# A minibinder against molybdenum cofactor guanylyltransferase

The surface covered by this binder lay on molybdenum cofactor guanylyltransferase from Gammaproteobacteria. It comprised two helical stretches, one bearing glutamates and the other arginines, together with their adjoining loops. The binder, 81 residues long, met it with helices 1, 2 and 4.

Target sequence: MAMVTGVILAGGEARRMGGSDKGFVTLLGRYMVEHVIERFHPQVSTLVISANRSQSRYRALGYEIVPDGVEDFSGPLAGMASAAGEAGTTWLATVPCDAPLLPLDLVARLLNAVDVEGRLAAVARVEGYRQPVFNLVSTTLAASLAEAVKSGECGVGRWLGRHQAVEVDFSDCTEHFANINTPGERDRIARRLEDG

Starting binder: SREREIMIRQYKKIARKALEMYKKEKDPELKEIAGQAIVRLLEWVSSQADDPEARRLAREARRAMGPLYERYLRENRRLAR

The two are predicted to dock like this:
Amino acid sequence: MAMVTGVILAGGEARRMGGSDKGFVTLLGRYMVEHVIERFHPQVSTLVISANRSQSRYRALGYEIVPDGVEDFSGPLAGMASAAGEAGTTWLATVPCDAPLLPLDLVARLLNAVDVEGRLAAVARVEGYRQPVFNLVSTTLAASLAEAVKSGECGVGRWLGRHQAVEVDFSDCTEHFANINTPGERDRIARRLEDG
Amino acid sequence: SREREIMIRQYKKIARKALEMYKKEKDPELKEIAGQAIVRLLEWVSSQADDPEARRLAREARRAMGPLYERYLRENRRLAR
Repeated sequence: MAMVTGVILAGGEARRMGGSDKGFVTLLGRYMVEHVIERFHPQVSTLVISANRSQSRYRALGYEIVPDGVEDFSGPLAGMASAAGEAGTTWLATVPCDAPLLPLDLVARLLNAVDVEGRLAAVARVEGYRQPVFNLVSTTLAASLAEAVKSGECGVGRWLGRHQAVEVDFSDCTEHFANINTPGERDRIARRLEDG
Repeated sequence: SREREIMIRQYKKIARKALEMYKKEKDPELKEIAGQAIVRLLEWVSSQADDPEARRLAREARRAMGPLYERYLRENRRLAR
């Protein structure tokens, strides 16, 4: 039985600087991060949130927090390194905090791919493009993550490529990788969440 | 199912932790976030099973939140999916 720590990436340079935390944008009366949790938590054994901002708010939801960087090093790779260093599971799986429609079989498909291909990492691909922050990595790579952060490597995609991550095609569910950036996107995604 | 049982266990753990934090927290915004989360988690558990621990946590949450518990409950039910 594969044991997975799920990491919601709620910080770093992939987000706009400006004082608001996308994780706490309201969607259908709930915080965006809560929609992500609802879909992601069932796919993993335990769940942590990687954030340097709004930590008290994420902690108020009852979740464990890992930092997404220290001093001059921040971002998704740093958050992954922090989570991997504290993980007690075989695998680490990550998703961003602003993808409330993430696939319900994401982790299962990534796990199957690493098992079939005999690899230590997998990453989602949609219509020919990797989705670097939708990934699965072996916690045996914790030292490699830490070294990459220390040496100033900033790209999750680049790091995944170095470890020959299996690219797993999710083009059958492209819409599940949508992020919310505009009011129109918010309304459309809200309708899909109400699908009943 | 096995996934449902895991989620029930995890949600109870998270609700318990959030309730401990709610009781100590002084910041109204943080109390609001925790209170809404606690009620949502425990309501979901109640919808899945007759769980004695979830019932005990709900009683404890009601005592801690007072009238706010009923407000969060109404809000959660209005917004439930």

All structures and outcomes described here were computed, and none was measured. Each variant was made from the working design, meaning the best binder up to that point, and compared with it.

## Helix 1 and the near end of helix 2

For the Q10N+I14V variant, predicted binding to the target improved. On binder helix 1, Q10 had only grazed target H41 and S45, whereas the shorter N10 formed a hydrogen bond to H41 and rested against target T46. Binder V14 kept the contacts of I14 with the target loop at G62 and Y63. A better-placed amide may explain the gain, although neither edit was tested alone. Both entered the working design.

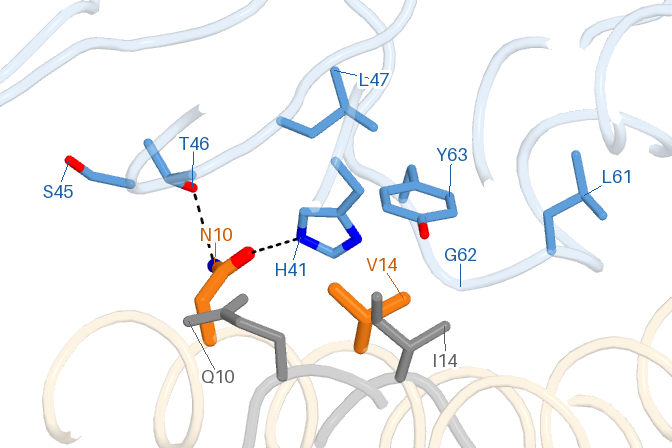
Q10N and I14V near target H41, T46, G62 and Y63, with old side chains in gray, new ones in orange and target residues in blue. In every panel, a dashed line is a polar contact in that particular model; the text counts only contacts that most of the models share.

The E3K+E29D variant's modelled affinity sank far below that of the working design. Binder position 3, early in helix 1, remained peripheral, brushing target M1 before and P42 afterward. On helix 2, E29 had formed a salt bridge with target R57, but D29 found no stable partner. Aspartate keeps the charge with one methylene less, so it may have fallen short of the arginine, though the charge reversal at position 3 could also have contributed.

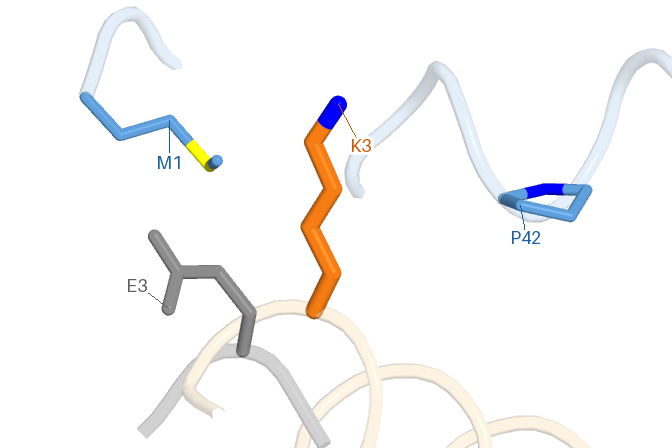
E3K beside target M1 and P42, with the old binder laid onto the new pose.

N10H+V14L gave a much worse binder in the prediction. Binder N10 had engaged target H41 and T46, and V14 had lain against target G62 and Y63. The variant could not be placed reliably on the target, so its contacts were unknown. Both replacements were larger, which suggested limited room along this face of helix 1.

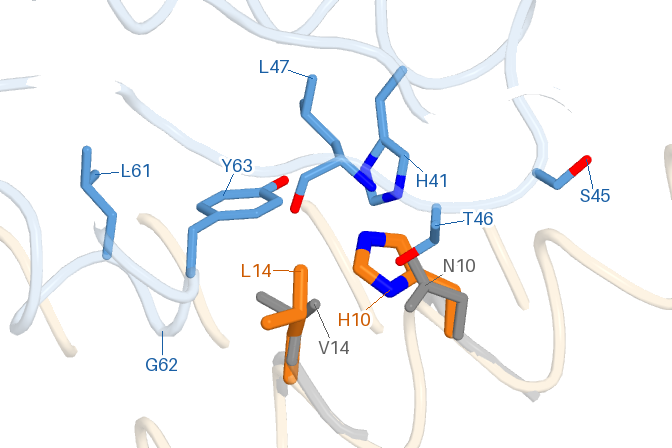
N10H and V14L laid onto the earlier design's pose, near target H41, T46, G62 and Y63.

For E29Q, the computed verdict was an impaired binder. The salt bridge to target R57 disappeared, and binder Q29 made no lasting contact in its place. Glutamine has roughly the reach of glutamate but no charge. Taken with the aspartate variant, this suggested that the position needed both length and a negative charge, and E29 stayed.

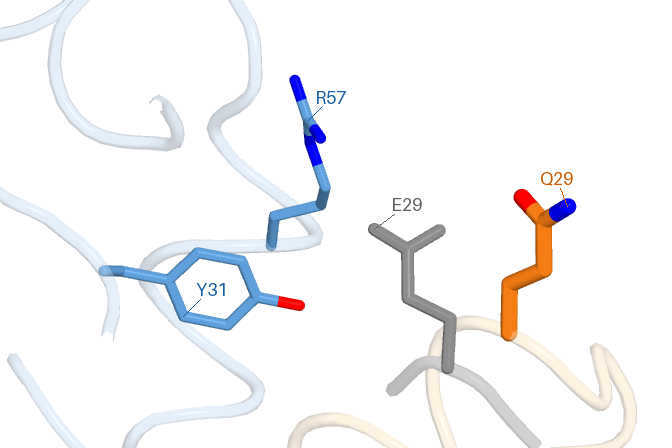
E29Q with target Y31 and R57.

## The target's helix end and loop, R59 to G62

The M21Y+A34S variant was built from the working design and was predicted to be the stronger binder. On helix 1, M21 had touched target R59 and A60, while Y21 lay against R59 alone. On helix 2, A34 had sat against target A60, and S34 formed a hydrogen bond to that residue's backbone. An aromatic ring is a good neighbor for arginine, and serine adds a hydroxyl with little bulk, so either edit could have helped. Both were carried forward.

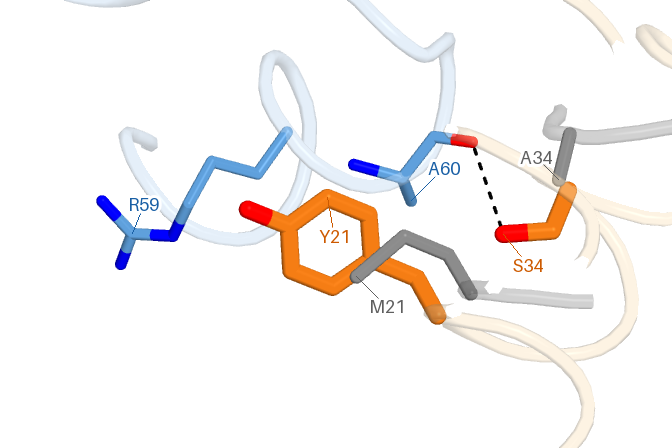
M21Y and A34S with target R59 and A60.

With K17R+S34M, predicted affinity was greatly diminished. On helix 1, K17 had leaned on target G62, and R17 formed a hydrogen bond to its backbone. Binder M34 still touched target A60 but gave up the serine's hydrogen bond. One backbone bond had thus been exchanged for another, and the longer methionine may have been hard to accommodate. The pair was not kept.

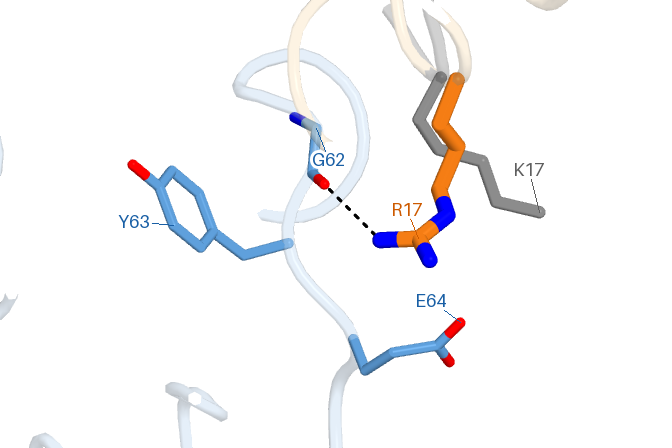
The K17R edit of K17R+S34M, with target G62, Y63 and E64.

For K17R alone, binding was predicted to improve, and the edit joined the working design. Binder R17 rested on target G62 much as the lysine had, so the local contacts did not explain the gain. Elsewhere, binder I6 met target M3, N10 gained packing against target T46, and E29 formed a hydrogen bond to target Y31. Binder M7 and N10 lost packing against target H41, as did L79 against target G29. Since arginine was favorable by itself, the preceding loss pointed to S34M.

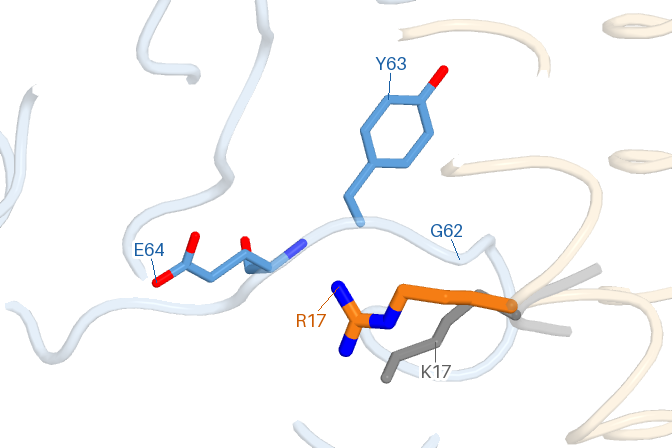
K17R alone, with target G62, Y63 and E64.

The A18Q+L41N variant's computed affinity fell far below that of the working design. On helix 1, A18 had only skimmed target A60, L61 and G62. Q18 pressed against the latter two and formed a hydrogen bond to the L61 backbone. On helix 2, L41 had lightly touched target H41, L61 and Y63, of which N41 retained only Y63. Binder Y21 and L30 gained contact with target A60, but N76 on helix 4 lost its hydrogen bond to target R30. Added bulk at 18 or lost hydrophobicity at 41 may have outweighed the new contacts.

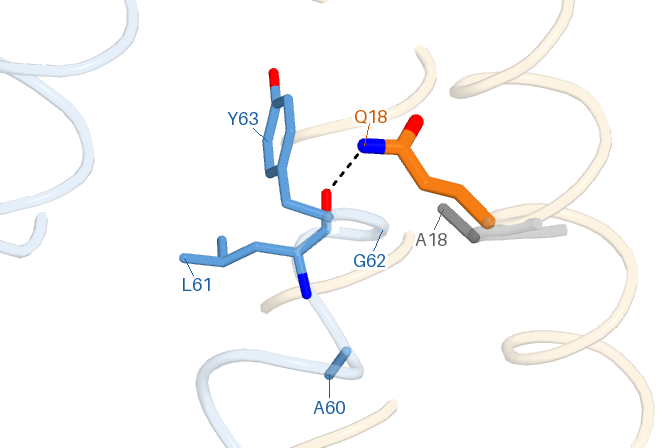
A18Q with target A60, L61, G62 and Y63.

A18L produced a far worse predicted binder. The leucine packed against target A60, L61 and G62, which alanine had scarcely reached, and the binder shifted on the target. Binder Y21 and L30 gained contact with target A60, and N10 moved its packing from target T46 to H41. Binder I6 parted from target M3, and Y11 from target H41. The larger side chain seemed to act as a wedge where alanine had allowed a close fit.

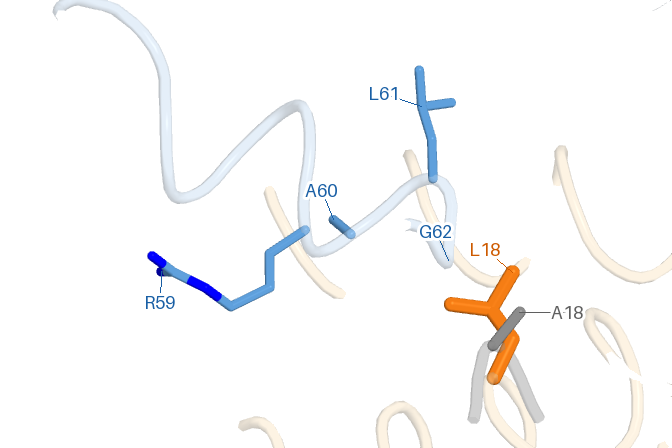
A18L with target R59, A60, L61 and G62.

## The charged patch and its neighbors

For R40Y, the modelled verdict was impaired binding. On helix 2, R40 had formed salt bridges with target E34 and E38, despite lying near the like charge of target R30. Y40 packed against R30 and made neither bridge. Binder M7 and N10 regained packing on target H41, and L79 on target G29, while binder I6, N10 and Y11 lost it on target M3, T46 and H41, respectively. The salt bridges were apparently worth more than relief from the repulsion.

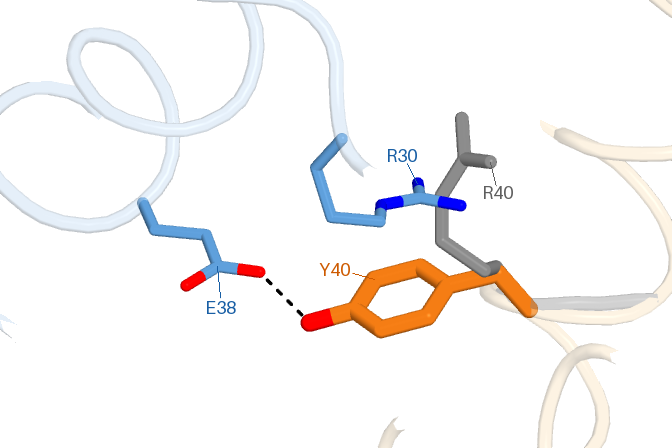
R40Y with target R30 and E38, the old binder laid onto the new pose.

Built from the same working design, V14F+L41N was expected to be much the weaker binder. Binder F14 lay on target G62 and Y63, as valine had, while N41 held no steady contact. The hydrogen bond from binder N76 to target R30 was lost, as in the other variant containing L41N. That recurrence cast suspicion on the asparagine, but crowding by the phenyl ring was also plausible.

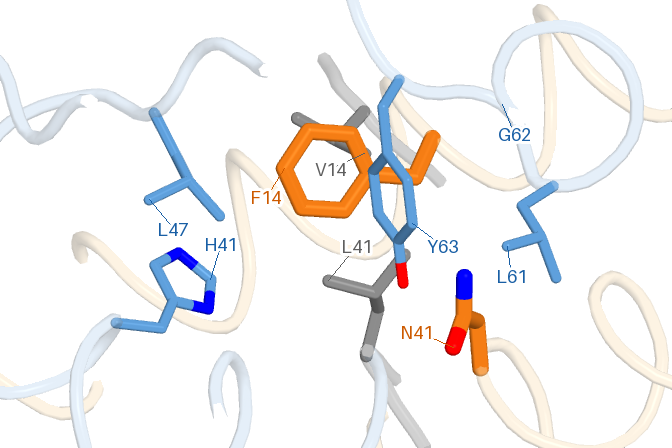
V14F and L41N with target H41, L61, G62 and Y63.

With R40E+L41A, computed affinity was sharply diminished. Binder E40 formed a salt bridge with target R30, but it forfeited those with target E34 and E38 and brought a negative charge close to E34. Binder A41 lost the leucine's light contacts, and packing elsewhere rearranged as it had with R40Y. The patch appeared to prefer a positive partner, although the smaller side chain at 41 may have shared the blame.

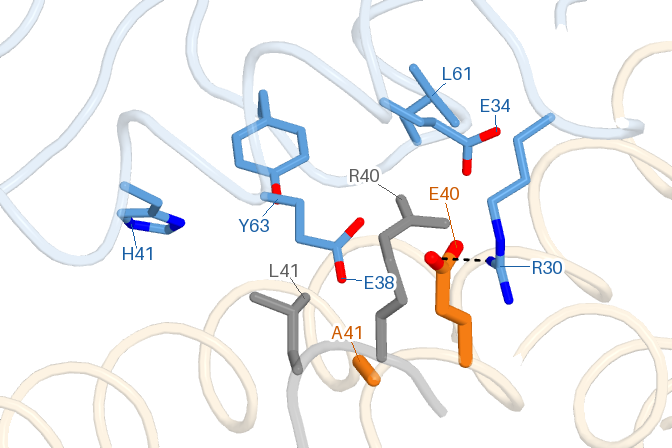
R40E and L41A with target R30, E34, E38, H41, L61 and Y63.

## The middle of helix 2 and the early turns of helix 1

For the Y11M+A37L variant, predicted binding deteriorated severely. Binder Y11 had rested on target H41, and A37 on target L61. No dependable arrangement of the new complex emerged. Leucine may have been too large where helix 2 approached the target, or the aromatic ring on helix 1 may have been missed.

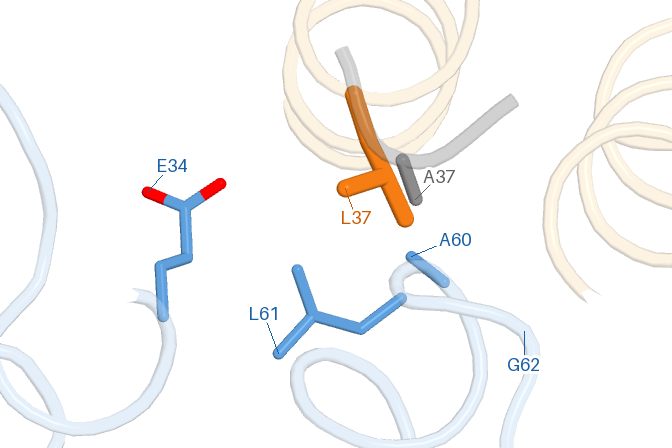
A37L with target E34, A60, L61 and G62.

The S34F+R40V variant's expected affinity dropped far below that of the working design. These helix 2 edits removed both the hydroxyl that bonded to the backbone of target A60 and the charge that paired with target E34 and E38. The variant's placement was too uncertain to reveal new contacts. The loss agreed with the earlier results for a bulky residue at 34 and an uncharged one at 40, without separating their effects.

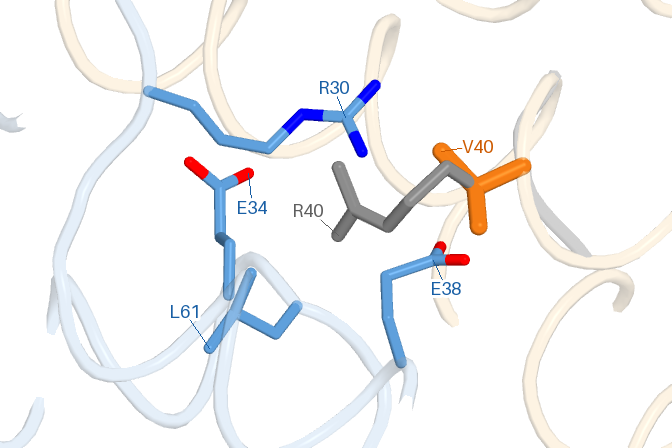
R40V laid onto the earlier design's pose, near target R30, E34 and E38.

M7W gave a worse binder in the prediction. On helix 1, the tryptophan lay against target P42, as methionine had. Binder N10 moved its packing from target T46 to H41 and L79 gained target G29, while I6 lost target M3 and Y11 lost target H41. The rigid indole found no new partner and may have unsettled its neighbors, and M7 was retained.

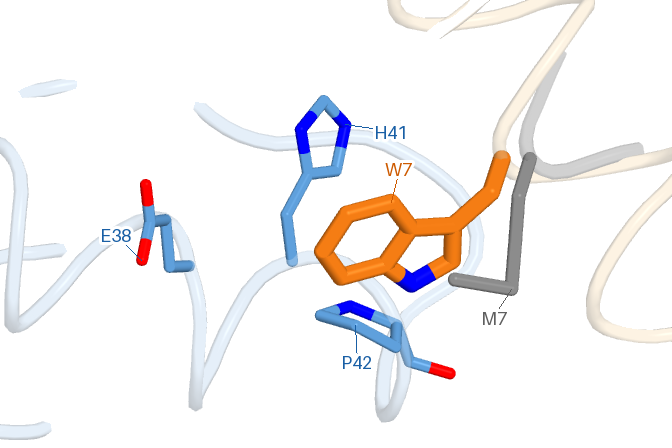
M7W with target E38, H41 and P42, the old binder laid onto the new pose.

## The whole interface

The best design overall carried Q10N+I14V+K17R+M21Y+A34S. It was predicted to bind far better than the starting binder, and its interface was modelled with confidence.

Final binder: SREREIMIRNYKKVARRALEYYKKEKDPELKEISGQAIVRLLEWVSSQADDPEARRLAREARRAMGPLYERYLRENRRLAR

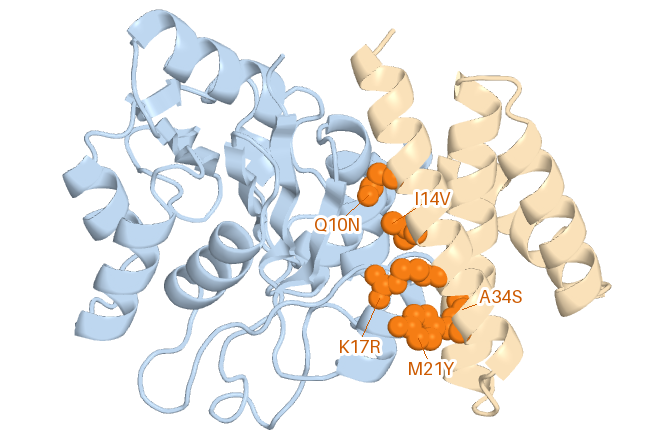
The final complex, with the target in pale blue, the binder in pale orange and the side chains that differ from the start as orange spheres.

On binder helix 1, the predictions favored compact residues at 10 and 14: asparagine bonding to target H41, and valine against target G62 and Y63. They also favored arginine at 17, methionine over tryptophan at 7, and alanine at 18. Tyrosine at 21, against target R59, was favored jointly with serine at 34 on helix 2, which bonded to the backbone of target A60.

On helix 2, the predictions also favored two long, charged side chains, glutamate at 29 for target R57 and arginine at 40 for target E34 and E38. Between them, binder L30, I33 and A37 supplied nonpolar packing, while N76 and L79 on helix 4 met target R30, though none of these was tested alone.

The changes to avoid, by the same predictions, were removing either charge and adding bulk at 18 or 34. Less certainly, because the edits came in pairs, the same held for enlarging 10, 14 or 37 and for replacing binder L41.